A surface that mixes oily side chains, charged groups and exposed backbone poses a chemical problem: a binder must cover the nonpolar parts while replacing the hydrogen bonds that the polar parts make with water. Here that surface belongs to an N-acetyltransferase domain-containing protein, and the design is a 72-residue minibinder. All structures and outcomes below come from computational prediction rather than measurement.

Target sequence: MAISKATETDIPTIQNLAKKSWNSAYANILEQEQIDYMLGLMYSESTLQTHFENPNYQYYLIEEDEVFLGFIGFEFHKEPDTTKLHRIYFLKEAQGKGLGKKALEFVKTETRKSGDKRLTLTVNKNNNAKSFYESQGFKVYDEAIFDIGNGYIMDDYLMEFIVAK

Starting binder: QNLIHINFPEFFSGSRGEIVNKVKDSESLLEVIKRAQEKGATMRIVRIFALLYARGVISEDKAVRKIEEYIN

Co-folded model of the target and the binder:
Amino acid sequence: MAISKATETDIPTIQNLAKKSWNSAYANILEQEQIDYMLGLMYSESTLQTHFENPNYQYYLIEEDEVFLGFIGFEFHKEPDTTKLHRIYFLKEAQGKGLGKKALEFVKTETRKSGDKRLTLTVNKNNNAKSFYESQGFKVYDEAIFDIGNGYIMDDYLMEFIVAK
Amino acid sequence: QNLIHINFPEFFSGSRGEIVNKVKDSESLLEVIKRAQEKGATMRIVRIFALLYARGVISEDKAVRKIEEYIN
């Protein structure tokens, strides 16, 4: 497995990986038009160009046997001393290979090298991913609660990993 | 479980206020979102349907039906 830093020339590769992973993940949930709309919203050339124009916003490609299997997007210094993990996607055929753990270890290392002291992410309270991130050394440090009226709320855990000195 | 490949915290986080602003006035959508939470559903999928509704891509009724299908 190789993890390599992406540049603007890799935008088509990131778009293709996003398209494949979304089509695999959402084929039985969303109509194709809806998948295409969301991909255009989140992964348009202009959106990705804006990220590459930010020197703190990093994309990395994940490769095995000369085949791209996924990508990572994270941002150094999103808050004081804090890196934020924004995107982590793998193709369906990459499942069961421990790539999520290896990708997280990579982002933790990059966080430390940047001088940031913590790595953060957001996960919904009802998401199994909370226990996965806890197994990887993340801890809940806060909750994001949005009161949407009539006793209903939308909320997430805010999770952090403290990088050793 | 392949939870990591469908996680998009920044973009979804940036859209959360937009979802809240549109969803807060839909009693039927609020109710199905509450049921999804009570059932322990993966809220990333629920939020995608809510965002599609908030952006005018699907109707309120379709968003409700799709979330119901997903959590059943």
């Amino acid at each position: 497995m190789a993890i390599s830093k992406a540049t603007e020339t890799d935008i088509p590769t990131i778009q293709n990986l996003a398209k494949k992973s979304w089509n695999s993940a959402y084929a039985n949930i969303l109509e194709q038009e809806q998948i295409d709309y969301m991909l255009g919203l989140m992964y348009s050339e202009s959106t990705l160009q804006t990220h590459f124009e930010n020197p703190n916003y990093q994309y990395y490609l994940i490769e095995e046997d000369e085949v791209f299997l996924g990508f990572i997007g994270f941002e150094f210094h999103k808050e004081p001393d804090t890196t934020k993990l924004h995107r982590i996607y793998f193709l369906k055929e990459a499942q069961g290979k421990g790539l999520g753990k290896k990708a997280l270890e990579f982002v933790k290392t990059e966080t430390r090298k940047s001088g940031d002291k913590r790595l953060t992410l957001t996960v919904n309270k009802n998401n199994n991913a909370k226990s996965f991130y806890e197994s990887q050394g993340f801890k809940v440090y806060d909750e994001a609660i949005f009161d949407i009226g009539n006793g209903y709320i939308m909320d997430d855990y805010l999770m952090e990993f403290i990088v050793a000195k | 479980q392949n939870l990591i490949h469908i996680n998009f915290p920044e973009f979804f986080s940036g859209s959360r206020g937009e979802i809240v602003n549109k969803v807060k006035d839909s009693e039927s959508l609020l109710e199905v979102i509450k049921r999804a939470q009570e059932k322990g559903a993966t809220m990333r999928i629920v939020r995608i349907f809510a965002l599609l509704y908030a952006r005018g891509v699907i109707s309120e009724d379709k968003a409700v039906r799709k979330i119901e299908e997903y959590i059943n």

Each variant is built on the parent sequence, meaning the best design so far, and is compared with it. Substitutions are always in the binder.

In terms of binding the target, M43L is predicted to leave the binder on par with the parent sequence. In the binder's third helix, methionine grazes target N124 and N126, while leucine grazes N124 and K125. Neither seems to contribute much, and methionine stays.

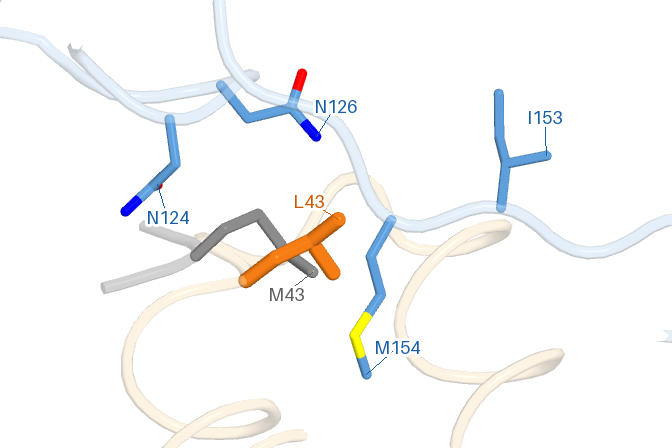
M43L beside target N124, N126, I153 and M154, with the old side chain gray, the new one orange and target residues blue. In every panel, a dashed line is a polar contact in that particular model; only those that persist from model to model count as bonds in the text.

Once I48L is made, the modelled interaction is about as strong as before. This third-helix isoleucine rests against target Y26 and L30; leucine keeps Y26 and trades L30 for W22 and M38. The hydrophobic patch apparently accepts either shape, and the parent sequence is retained.

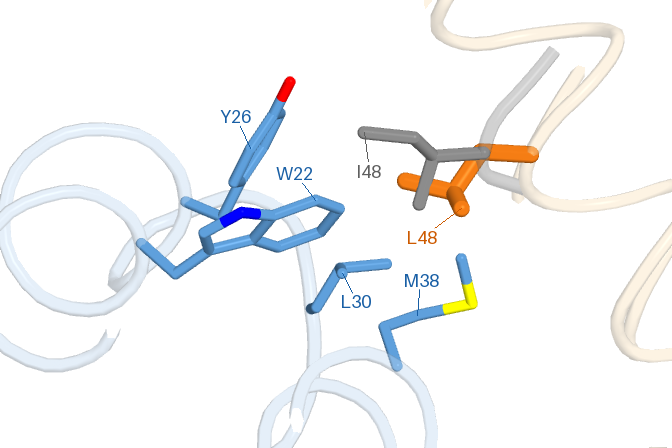
I48L among target W22, Y26, L30 and M38.

The prediction is that V57I leaves binding essentially unchanged. Both side chains lie against target Y37 from a binder loop, so the extra carbon finds no new partner. Valine is kept.

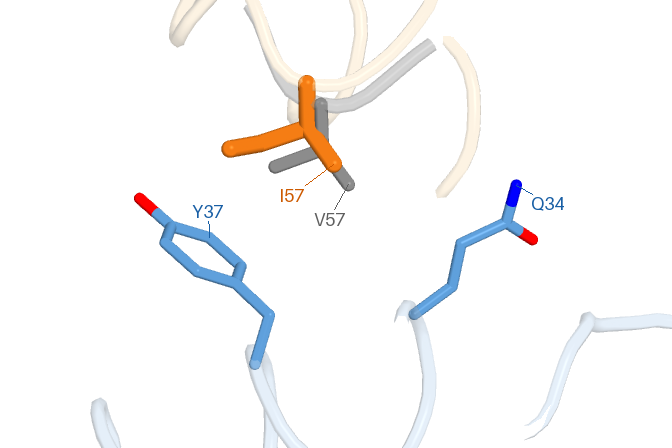
V57I with target Q34 and Y37.

Engineered into the parent sequence, E10L loosens predicted binding. The glutamate, in the first helix, sits near the like charge of target E75, so removing it might look helpful. Yet the variant has no reliable pose, and that contact does not explain the loss. Glutamate stays.

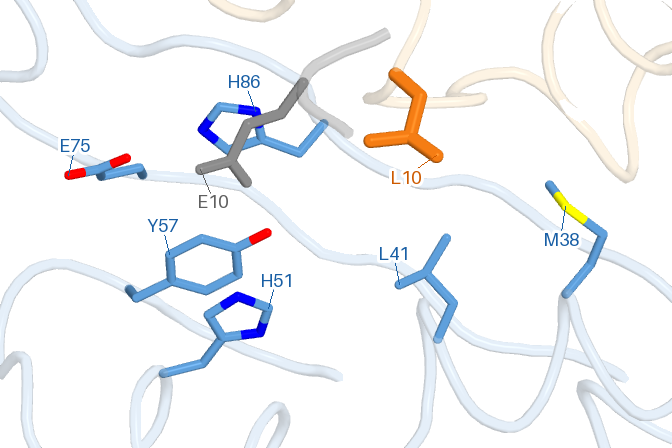
E10L overlaid on the parent's pose, with target M38, L41, E75 and H86.

If V57R goes ahead, the parent sequence is expected to be by far the better binder. Valine covers target Y37, whereas the arginine variant cannot be placed with confidence and is dropped. Since isoleucine is tolerated, this loop position probably suits a compact nonpolar group better than a long, charged one.

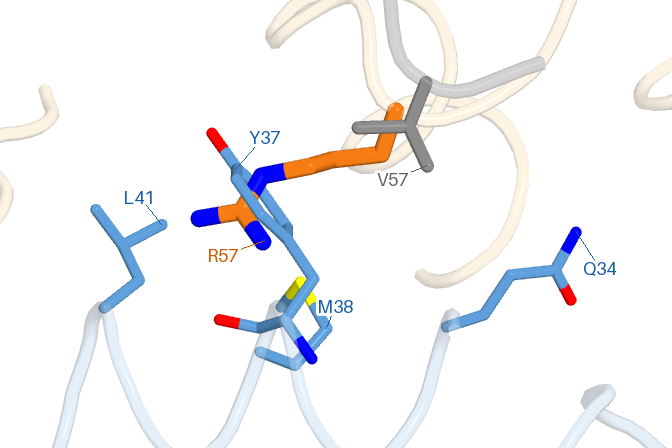
V57R overlaid on the parent's pose, with target Q34, Y37, M38 and L41.

For binding the target, L30F+Q37G is predicted to make the design far inferior. In the parent's second helix, L30 nestles against target I148 and Y152, and Q37 hydrogen-bonds to the backbone of target I153. Phenylalanine may crowd its neighbors, while glycine gives up that bond and may destabilize the helix. The variant's pose is uncertain and neither change is tested alone; both are discarded.

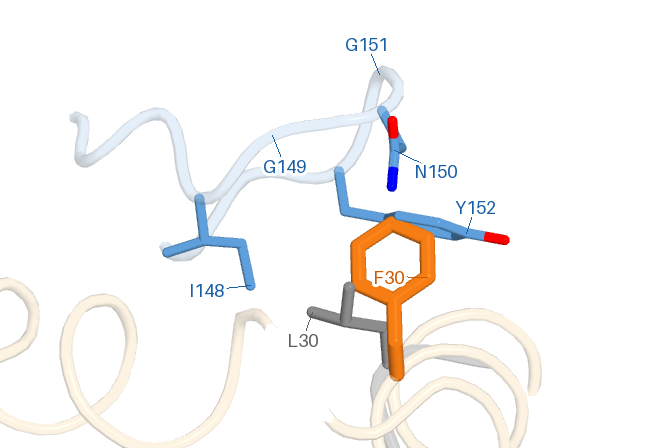
L30F overlaid on the parent's pose, with target I148 through Y152.

Once F8W+F49K is made, the computed interaction is undermined. Binder F8, in the first helix, meets target W22 and M42, and F49, in the third, covers target I29 and L30. No dependable pose emerges for the variant. Tryptophan's bulk, lysine's charge on an oily patch, or both could be responsible, and the phenylalanines remain.

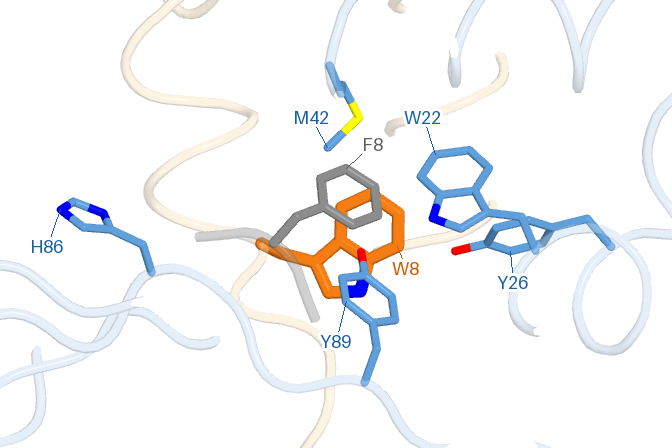
F8W overlaid on the parent's pose, with target W22, Y26, M42, H86 and Y89.

The expectation is that F8Y+R47K weakens binding greatly. Tyrosine adds a hydroxyl to the ring facing target W22 and M42. In the third helix, binder R47 lies along target M154, hydrogen-bonds to the D155 backbone and forms a salt bridge with D156. Lysine keeps the charge but may not reproduce that network. The variant's placement is unresolved, the two effects cannot be separated, and neither substitution is kept.

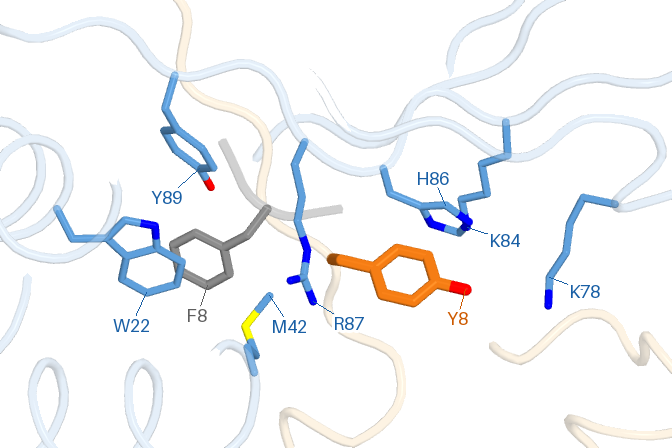
F8Y with target W22, M42, H86, R87 and Y89.

Introduced into the fourth helix, K62H roughly preserves predicted binding. A salt bridge with target E31 gives way to a glancing contact with Q34, while binder F11 gains target M38. The bridge therefore looks dispensable, though lysine stays.

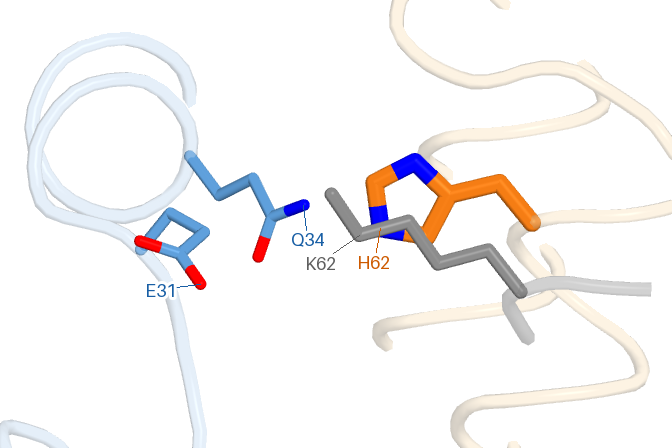
K62H with target E31 and Q34.

If I4W goes ahead, the parent sequence is expected to be about matched as a binder. In the binder's strand, isoleucine touches target I88, F90, G100 and F132. Tryptophan instead leans on F90 and Q95, with a hydrogen bond between its backbone and that of F90. The exchange appears even and is not adopted.

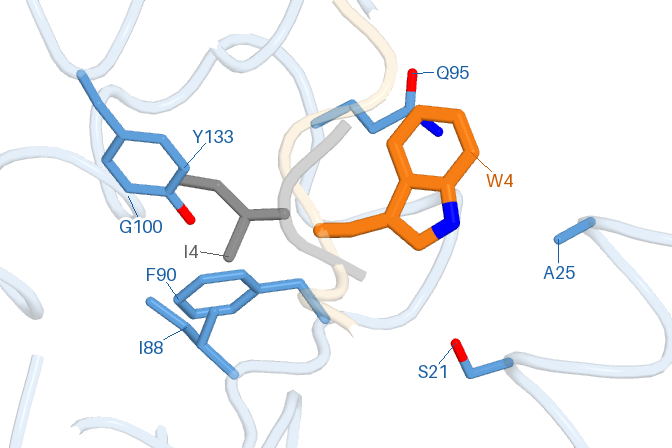
I4W with target I88, F90, Q95 and G100.

In terms of predicted binding, H5S makes the design inferior to the parent sequence. This strand histidine pairs backbone to backbone with target I88, and the serine variant yields no trustworthy pose. Serine could make the same bond, which suggests that the side chain matters too. Histidine is retained.

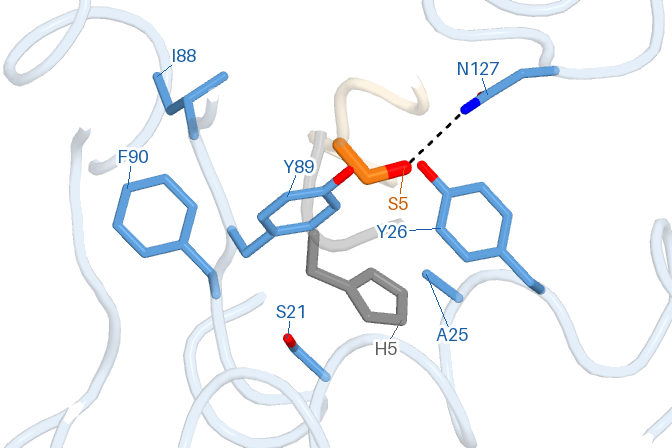
H5S with target Y26, I88, Y89 and F90.

Once A41L is made, the modelled interaction holds at about the same strength. The loop alanine only brushes target N126. In the variant, the leucine backbone and neighboring binder T42 both hydrogen-bond to that residue. These bonds bring no evident benefit, so alanine stays.

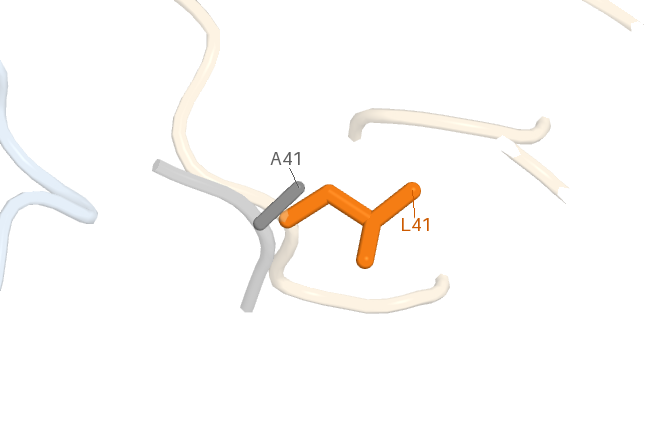
A41L, with no target residue close enough to be drawn.

The prediction is that T42D strengthens binding. The loop threonine skims target N126, whereas aspartate has no consistent partner, and binder F8 loses contact with target W22. The contacts do not explain the gain. T42D joins the parent sequence.

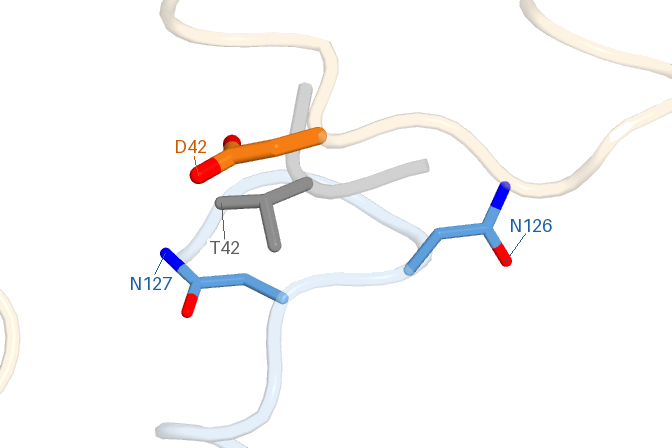
T42D with target N126 and N127.

Engineered into this parent, I6E+R44S tightens predicted binding. The strand isoleucine touches target Y89. Glutamate fits against M42, R87 and Y89, hydrogen-bonds to Y43 and Y89, and forms a salt bridge with R87. In the third helix, R44 rests on target N124, while serine only grazes N124 and N127. Binder N7 and M43 also gain backbone hydrogen bonds to target H86 and N124, respectively. A carboxylate meeting a positive charge and tyrosine hydroxyls is a plausible explanation, but neither substitution is isolated. Both are carried forward.

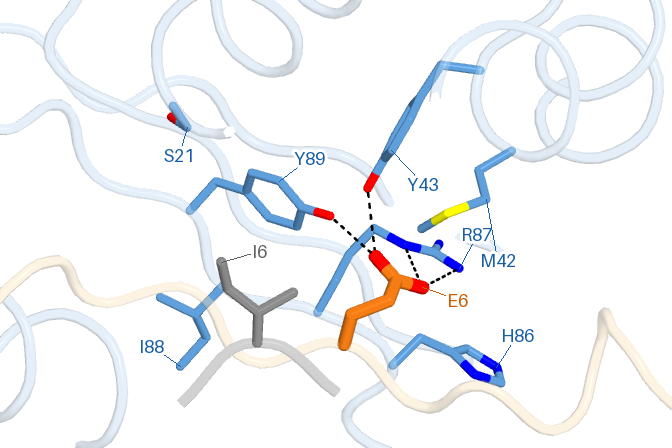
I6E with target M42, Y43, R87 and Y89.

If S15Y goes ahead, the parent sequence is expected to be outperformed by a wide margin. The first-helix serine has no stable target contact, and tyrosine only just reaches target L41. Elsewhere, binder I4 gains target A25 and binder H5 gains target L85 and L121, while binder V20 loses target F146. So light a direct contact hardly explains the effect, which may instead involve how the strand is seated. S15Y is kept.

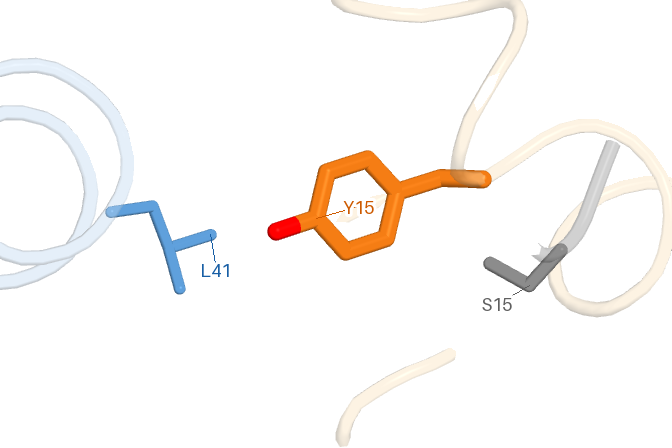
S15Y with target L41.

As for binding the target, R16I is predicted to make the design superior to its parent. Both side chains lie against target F146 from the first helix. Isoleucine may suit that ring by offering a nonpolar surface with no charge to keep hydrated. Contacts also shift elsewhere: binder L3 gains target Q95, while binder I19 and L30 lose target F146 and I148, respectively. R16I is kept.

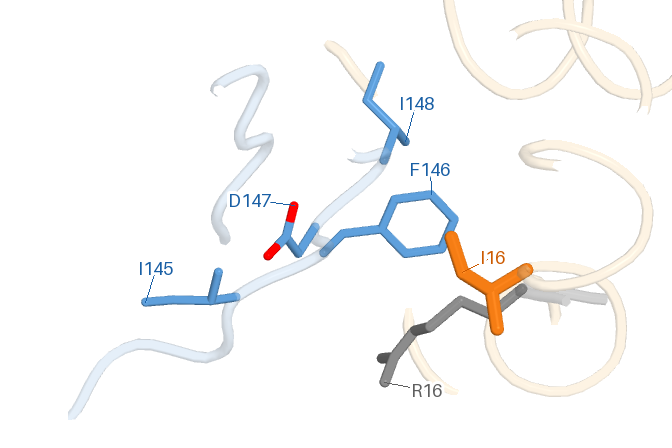
R16I with target I145, F146, D147 and I148.

The best design overall carries I6E+S15Y+R16I+T42D+R44S. Its interface is modelled with confidence, and it is predicted to bind far better than the start.

Final binder: QNLIHENFPEFFSGYIGEIVNKVKDSESLLEVIKRAQEKGADMSIVRIFALLYARGVISEDKAVRKIEEYIN

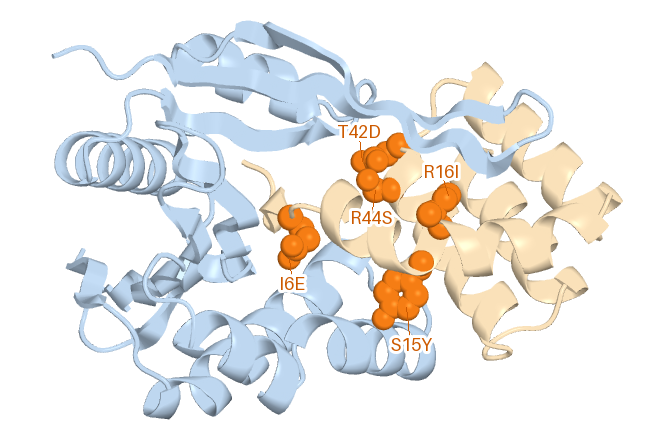
The final complex, with the target pale blue, the binder pale orange and side chains that differ from the start as orange spheres.

The predictions favor a binder strand that pairs with the target backbone around H86, I88 and F90. On that strand they favor histidine at position 5 and, tested only alongside S44, glutamate at 6 facing target R87, Y43 and Y89. They also favor binder Y15, I16 against target F146, and D42, which hydrogen-bonds to target N127 in the final model.

Nonpolar binder side chains carry much of the remaining interface: F8 on target W22 and M42, F49 on target I29 and L30, isoleucine or leucine at 48, and valine or isoleucine at 57 on target Y37. Binder L30, Q37 and R47 hold the target stretch from Y152 to D156, and binder E10 ends up in a salt bridge with target K78.

The predictions argue against arginine at binder position 57, leucine at 10 and serine at 5. They also disfavor L30F+Q37G, F8W+F49K and F8Y+R47K, although those warnings apply only to the pairs as tested.